User: My target is a bacterial acyl-CoA dehydrogenase, possibly a single domain of it, and my binder is an antibody Fv.

Target: MPSFVTDIRSLFREKDVEEMRFAFDLTNYDEVKSNAANIFDRLSDGSMPCDEPWGSDKTTLFRQWMDEGYLP

Starting antibody: VH: QVQLVQSGAEVKKPGASVKVSCKASGYDFTLYNIHWVRQAPGQGLEWMGWINPYHGKMNYAQKVQGRVTMTADTSTSTAYMDLRSLRSDDTAVYYCARLDYIIGFDVWGQGTTVTVSS VL: DIVMTQTPLSLSVTPGQPASISCKSSQSMLPFIGPYMSYWYLQKPGQPPQLLIYEFSKRASGVPDRFSGSGSGTDFTLKISRVEAEDVGIYYCMQIHGGLPTFGQGTKVEIK

Here is the predicted structure of the unmutated complex.
Amino acid sequence: MPSFVTDIRSLFREKDVEEMRFAFDLTNYDEVKSNAANIFDRLSDGSMPCDEPWGSDKTTLFRQWMDEGYLP
Amino acid sequence: QVQLVQSGAEVKKPGASVKVSCKASGYDFTLYNIHWVRQAPGQGLEWMGWINPYHGKMNYAQKVQGRVTMTADTSTSTAYMDLRSLRSDDTAVYYCARLDYIIGFDVWGQGTTVTVSS
Amino acid sequence: DIVMTQTPLSLSVTPGQPASISCKSSQSMLPFIGPYMSYWYLQKPGQPPQLLIYEFSKRASGVPDRFSGSGSGTDFTLKISRVEAEDVGIYYCMQIHGGLPTFGQGTKVEIK
Repeated sequence: MPSFVTDIRSLFREKDVEEMRFAFDLTNYDEVKSNAANIFDRLSDGSMPCDEPWGSDKTTLFRQWMDEGYLP
Repeated sequence: QVQLVQSGAEVKKPGASVKVSCKASGYDFTLYNIHWVRQAPGQGLEWMGWINPYHGKMNYAQKVQGRVTMTADTSTSTAYMDLRSLRSDDTAVYYCARLDYIIGFDVWGQGTTVTVSS
Repeated sequence: DIVMTQTPLSLSVTPGQPASISCKSSQSMLPFIGPYMSYWYLQKPGQPPQLLIYEFSKRASGVPDRFSGSGSGTDFTLKISRVEAEDVGIYYCMQIHGGLPTFGQGTKVEIK
């Protein structure tokens, strides 16, 4: 079962974390969980990140983390 | 109801400092950055910077870099903006606003008037 | 530096008539994240700004449907289909580029 600390946090590049810091911290479990549905929508439609859209492996893992109750 | 309530008006002399508070209620204070925006009389909105209440990191607008300190106290759900070495052109209404990732600045404080005059 | 240019800067409208405000950003590069973080705010007299439109065209909660937004990239527009007395104030466009919010200079809307 994927967890934020071991599986999800590492999916975000340092560049992603820096670009989002004006709004929330992608390394913070509570902030990512609070925004998870919106983040997933952007990951799925390829608009986040624009420069290297996530492949199905990463989006499936993020979706699984959400579906399984946002393990920390 | 989500609210940001700011401290009262301040009158200061040039060279002094001012510290404006912004108390949040109705939501988890650590989930949203607080941004500060000011508006000089008859002028537009000028962004000043943000603070993340979770870890205390911040970023300041270049124009106020070196004169401003933004802090957050999670135990009181209160953000602070401290502006030092005040000049007459710092006379403005100072707003705090929270930023939602999608919606933008969805909640604003009522504003704090800071008047800097000899 | 990024400049957000609004036109017109002042608008005097007969009640019930439409109004249109344009915003143009000097930034031409695509944002790193997502659809363009573009917004319209209304500042009524004596009040803080309040959000009207996000993502070019989406209305914030409680905003009447006479307000609509359109556009993409660096050019976007706010329209009011029928201006009412409560719509008086200063309208600001805003974009966030590289984590930096930048406001337009404002458009004052008055009833004549």

Where is the site?

Reply: It spans helices and loops, mixing hydrophobic Met20, Phe22 and Phe24 with charged Glu19, Arg21, Glu31 and Arg42. All structures and binding outcomes here are computed predictions rather than measurements. Numbering is sequential along each chain, and residues without a heavy-chain or light-chain label are the target's.

User: Heavy-chain Tyr54 rests against Asn28. Is heavy-chain Y54L beneficial, detrimental or neutral?

Reply: Detrimental, by prediction. Leucine hardly reaches Asn28, suggesting that the longer ring is useful. The starting design remains the parent, the one we build on.

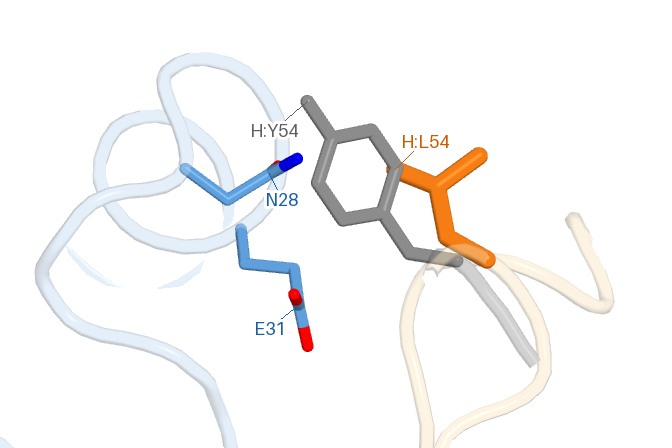
Heavy-chain Y54L near Asn28 and Glu31, with the old side chain gray, the new one orange and target residues blue. In every panel, a dashed line is a polar contact in that particular model; the description keeps to bonds found in a majority of the models.

User: Light-chain Ile33 contacts Met20, and light-chain Gly34 grazes Arg42, Ser47 and Met48. What does light-chain I33E/G34Y do to affinity, together with heavy-chain Y54D beside Asn28?

Reply: It sharply reduces predicted affinity. The new tyrosine meets Arg42, but the glutamate gives up Met20, and the aspartate, though hydrogen-bonded to Asn28, sits near acidic Glu31. Lost packing and repulsion may both contribute.

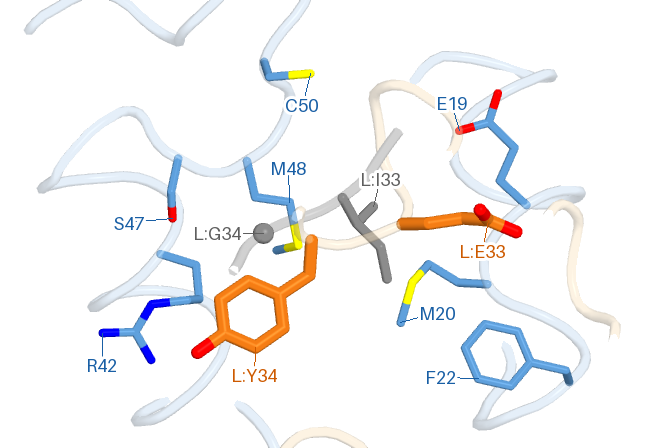
Light-chain I33E/G34Y with Glu19, Met20 and Arg42.

User: Light-chain Phe32 lies against Lys15 and Glu19, with a backbone bond to Cys50, while its neighbor touches Met20. What happens to binding in the light-chain F32M/I33F variant?

Reply: It is predicted to go up, making this the parent. Methionine keeps Lys15 and Glu19, while the new phenylalanine reaches Phe12, Asp16, Met20, Met48, Pro49 and Trp54. Filling that largely hydrophobic pocket plausibly helps, though neither mutation is isolated.

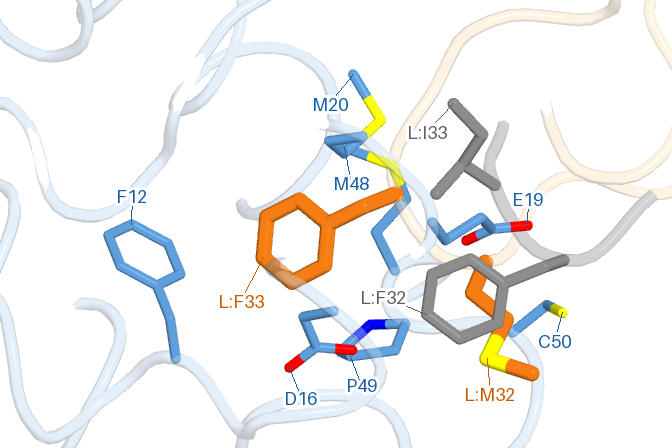
Light-chain F32M/I33F with Phe12, Glu19, Met20, Met48 and Pro49.

User: Heavy-chain Trp50 leans on Arg21 and Phe22. Claim: heavy-chain W50E and the parent bind about equally. True or false?

Reply: False; the variant is predicted to bind far worse. Glutamate only brushes those residues, so a charge complementary to Arg21 apparently cannot replace the broad ring.

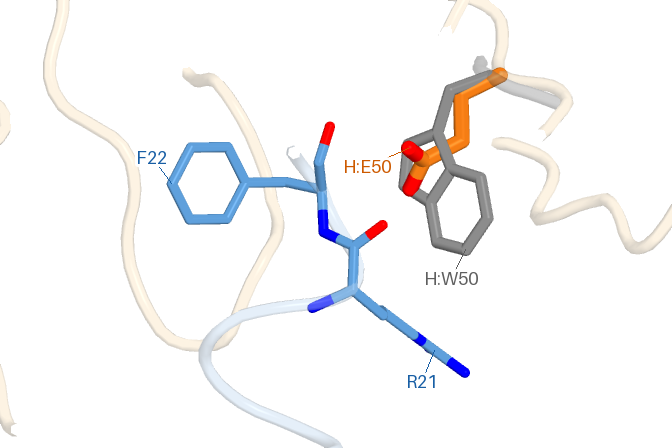
Heavy-chain W50E beside Arg21 and Phe22.

User: Light-chain Met32 touches Lys15 and Glu19. Would light-chain M32S be an upgrade?

Reply: No, the prediction is more of a wash, and the parent stays. Serine hydrogen-bonds to Asp16 and Glu19, perhaps offsetting the lost packing.

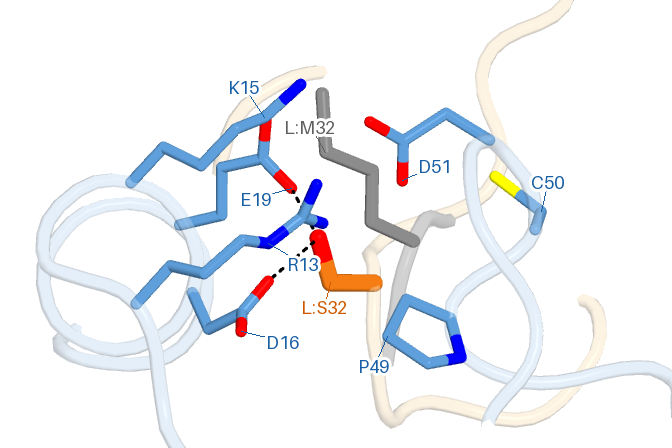
Light-chain M32S with Lys15, Asp16 and Glu19.

User: Heavy-chain Leu31 sits against Asp30, Glu31 and Ser34. Which label fits heavy-chain L31H: beneficial, detrimental or neutral?

Reply: Strongly detrimental, as modelled. Histidine scarcely meets any of the three; its flat, polar ring probably fits this helix less snugly.

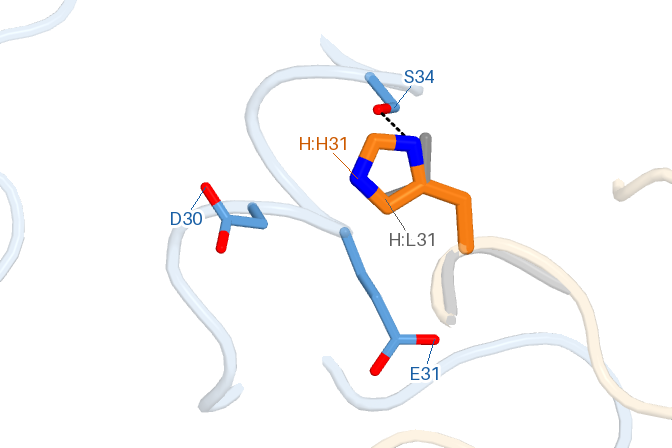
Heavy-chain L31H beside Asp30, Glu31 and Ser34.

User: Heavy-chain Tyr101 contacts Met20, Phe24, Asn35, Asn38 and Ile39; light-chain Gly99 skims Glu19 and Phe22. What does heavy-chain Y101V with light-chain G99D do to affinity?

Reply: It greatly reduces computed affinity. Valine reaches only Ala23 and Phe24. Aspartate touches Phe22 and pairs with Arg21 but approaches Glu18, and light-chain Phe33 loses Phe12 and Pro49. Lost bulk, repulsion or both could be responsible.

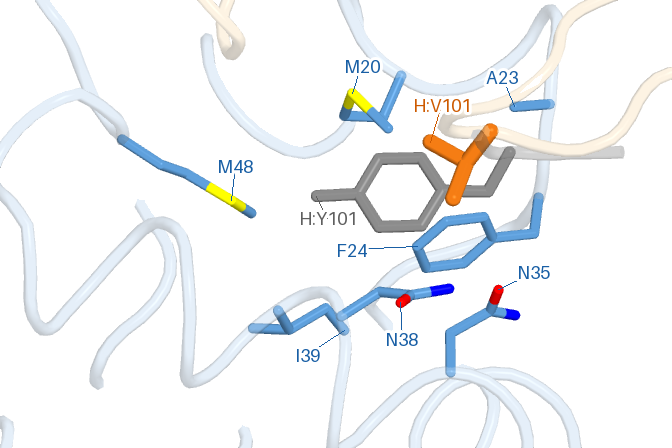
Heavy-chain Y101V with Met20, Ala23, Phe24 and Asn38.

User: Heavy-chain Lys57 just reaches Arg21. What happens to binding with heavy-chain K57D?

Reply: It is expected to rise, and this variant becomes the parent. Aspartate forms a salt bridge with Arg21, so complementary charge is the likely reason. The heavy-chain Met58 backbone also bonds to Arg21, and light-chain Pro35 meets Arg42.

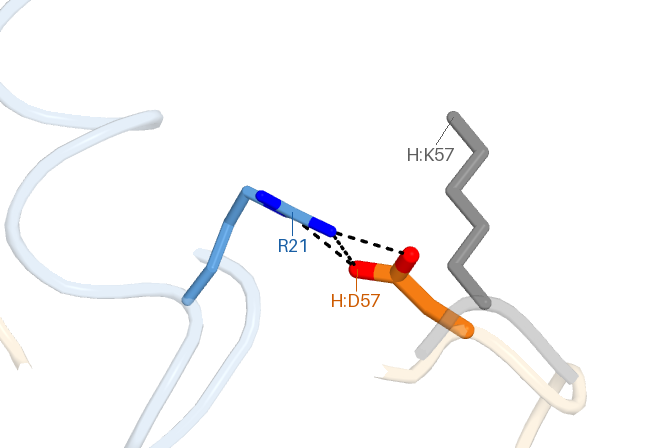
Heavy-chain K57D beside Arg21.

User: Heavy-chain Tyr101 still lies among Met20, Phe24 and their neighbors, heavy-chain Ile102 touches Asn38, and light-chain Met32 contacts Lys15, Glu19 and Cys50. True or false: heavy-chain Y101F/I102P with light-chain M32S binds about like the parent?

Reply: False; it is predicted to bind better and becomes the parent. Phenylalanine keeps Met20 and Phe24 and makes a backbone hydrogen bond to Asn38, while both it and proline reach Arg42. Serine bonds to Glu19 and, through its backbone, Cys50 and Asp51. The serine alone is neutral in the earlier parent, which points to the heavy-chain pair or the combination.

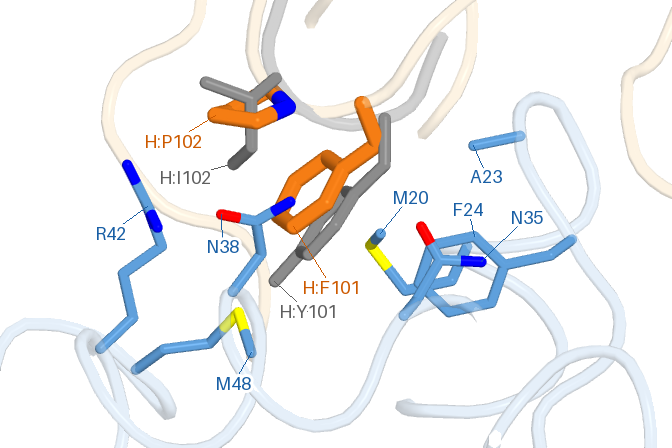
Heavy-chain Y101F/I102P with Met20, Phe24, Asn38 and Arg42.

User: Suppose heavy-chain W50M replaces the ring on Arg21 and Phe22, and light-chain S32G removes the side chain by Lys15 and Glu19. Is that an upgrade?

Reply: No, a predicted downgrade. Methionine loses Phe22 and only grazes Arg21, while glycine keeps just the backbone bonds to Cys50 and Asp51. Either loss could matter.

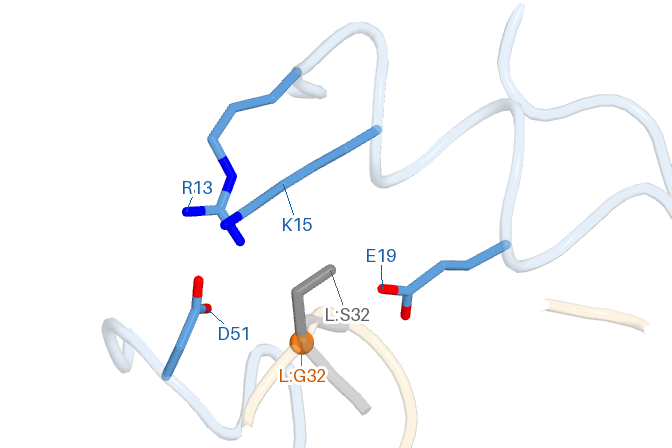
Light-chain S32G with Lys15, Glu19 and Asp51.

User: Heavy-chain Asn33 hydrogen-bonds to the backbone of Arg21 and Phe22, heavy-chain Asn52 to Glu31, and light-chain Ser32 to Glu19. Is heavy-chain N33I/N52D with light-chain S32V beneficial, detrimental or neutral?

Reply: Heavily detrimental in the prediction. Those side-chain hydrogen bonds disappear, and aspartate gains a salt bridge to Arg21 but lies near Glu31. The lost bonds and repulsion probably outweigh the gain.

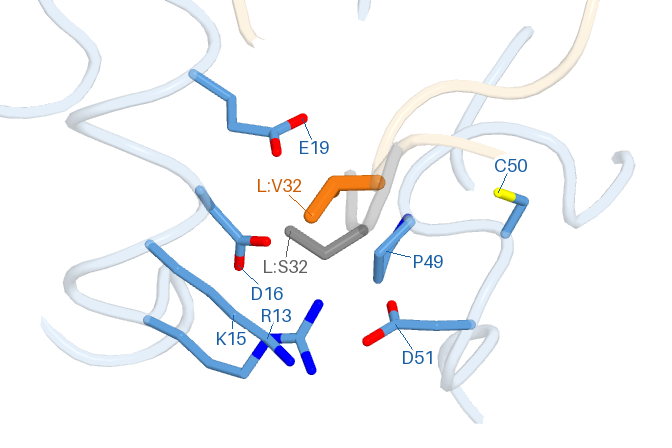
Light-chain S32V with Lys15, Glu19, Cys50 and Asp51.

User: Heavy-chain Asn52 bonds to Glu31, heavy-chain Tyr54 now contacts Asp30 as well as Asn28, and light-chain Pro31 brushes Glu19 and Cys50. How does heavy-chain N52I/Y54S with light-chain P31S affect affinity?

Reply: Predicted affinity falls steeply. Isoleucine cannot bond to Glu31; the heavy-chain serine does, but abandons Asn28 and Asp30. The light-chain serine remains peripheral, so the heavy-chain losses seem the likelier cause, although backbone bonds also vanish elsewhere.

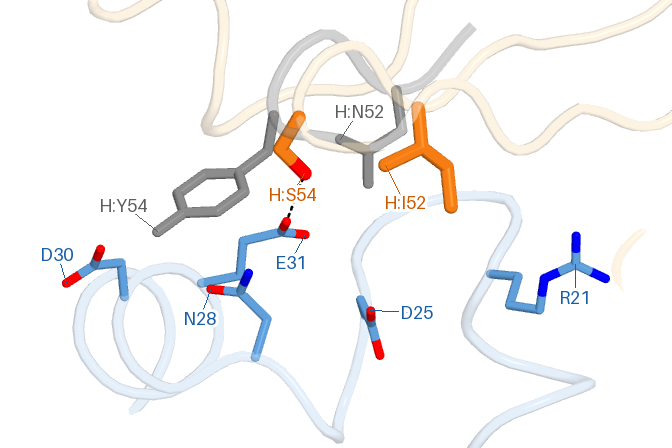
Heavy-chain N52I/Y54S with Asn28, Asp30 and Glu31.

User: Heavy-chain Phe101 nestles against Met20, Phe24, Asn38 and Arg42. What happens to binding with heavy-chain F101W?

Reply: It is expected to stay put, so the parent is kept. Tryptophan adds Ala23, Ile39 and Met48, but the backbone bond to Asn38 goes, and light-chain Pro35 loses Met48. These changes may cancel.

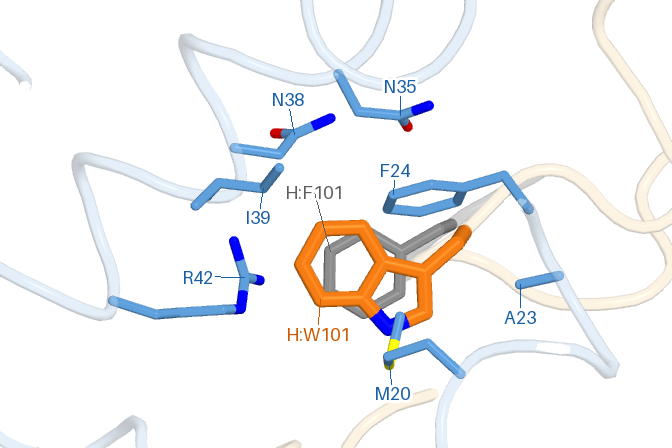
Heavy-chain F101W with Met20, Phe24, Asn38 and Ile39.

User: Claim: heavy-chain F101I, replacing that same ring on Met20 and Phe24, binds about as well as the parent. True or false?

Reply: False; modelled binding is far worse. Isoleucine keeps the Asn38 backbone bond but trades Met20, Phe24 and Arg42 for Phe22 and Ala23. This pocket seems to need aromatic reach.

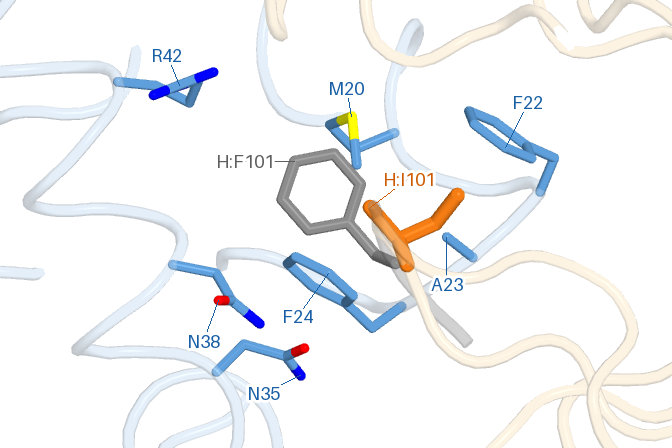
Heavy-chain F101I with Met20, Phe22, Ala23 and Phe24.

User: Heavy-chain His35 touches Phe22 and bonds to its backbone; heavy-chain Tyr54 touches Asn28 and bonds to Asp30. Would heavy-chain H35W/Y54Q be an upgrade?

Reply: No, a computed downgrade. Tryptophan preserves the Phe22 contacts, but glutamine only skims Asn28, Asp30 and Glu31, and heavy-chain Asn33 loses its packing against Phe22. The missing tyrosine or the added bulk may be responsible.

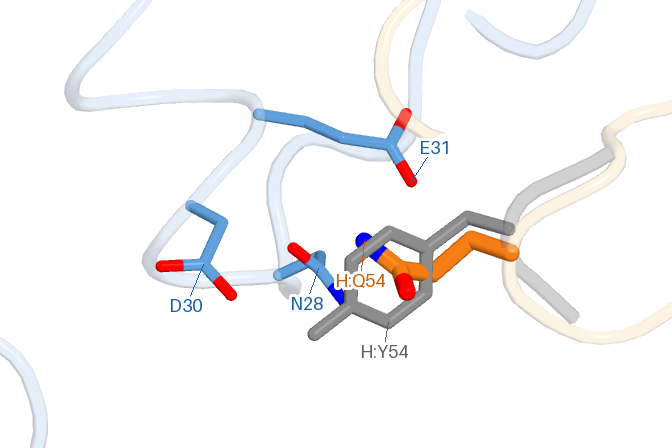
Heavy-chain Y54Q with Asn28, Asp30 and Glu31.

User: Which design is best overall?

Reply: The one carrying heavy-chain K57D/Y101F/I102P and light-chain F32S/I33F. It is predicted to bind far better than the start, with a confidently modelled interface.

Final antibody: VH: QVQLVQSGAEVKKPGASVKVSCKASGYDFTLYNIHWVRQAPGQGLEWMGWINPYHGDMNYAQKVQGRVTMTADTSTSTAYMDLRSLRSDDTAVYYCARLDFPIGFDVWGQGTTVTVSS VL: DIVMTQTPLSLSVTPGQPASISCKSSQSMLPSFGPYMSYWYLQKPGQPPQLLIYEFSKRASGVPDRFSGSGSGTDFTLKISRVEAEDVGIYYCMQIHGGLPTFGQGTKVEIK

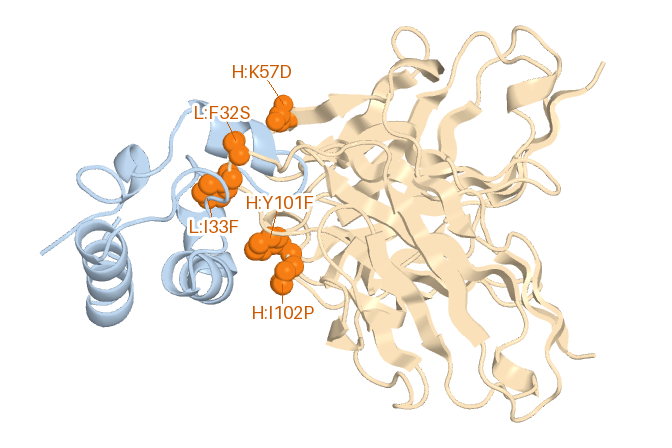
The final complex, with the target pale blue, the antibody pale orange and mutated side chains as orange spheres.

User: What does this target want from a binder?

Reply: The predictions favor aromatic anchors: heavy-chain Trp50 over Arg21 and Phe22, phenylalanine or tryptophan at heavy-chain 101 against Met20 and Phe24, and probably light-chain Phe33 toward Phe12 and Met48.

Around them, they favor heavy-chain Asp57 opposite Arg21, and keeping heavy-chain Leu31 and Tyr54 near Asp30. Support for the hydrogen-bonding heavy-chain Asn33 and Asn52 and light-chain Ser32, and for heavy-chain Pro102, comes from combined mutations.

They disfavor trading the anchors for smaller, nonaromatic side chains, and suggest avoiding acidic groups close to Glu18 or Glu31, even when those also pair with Arg21.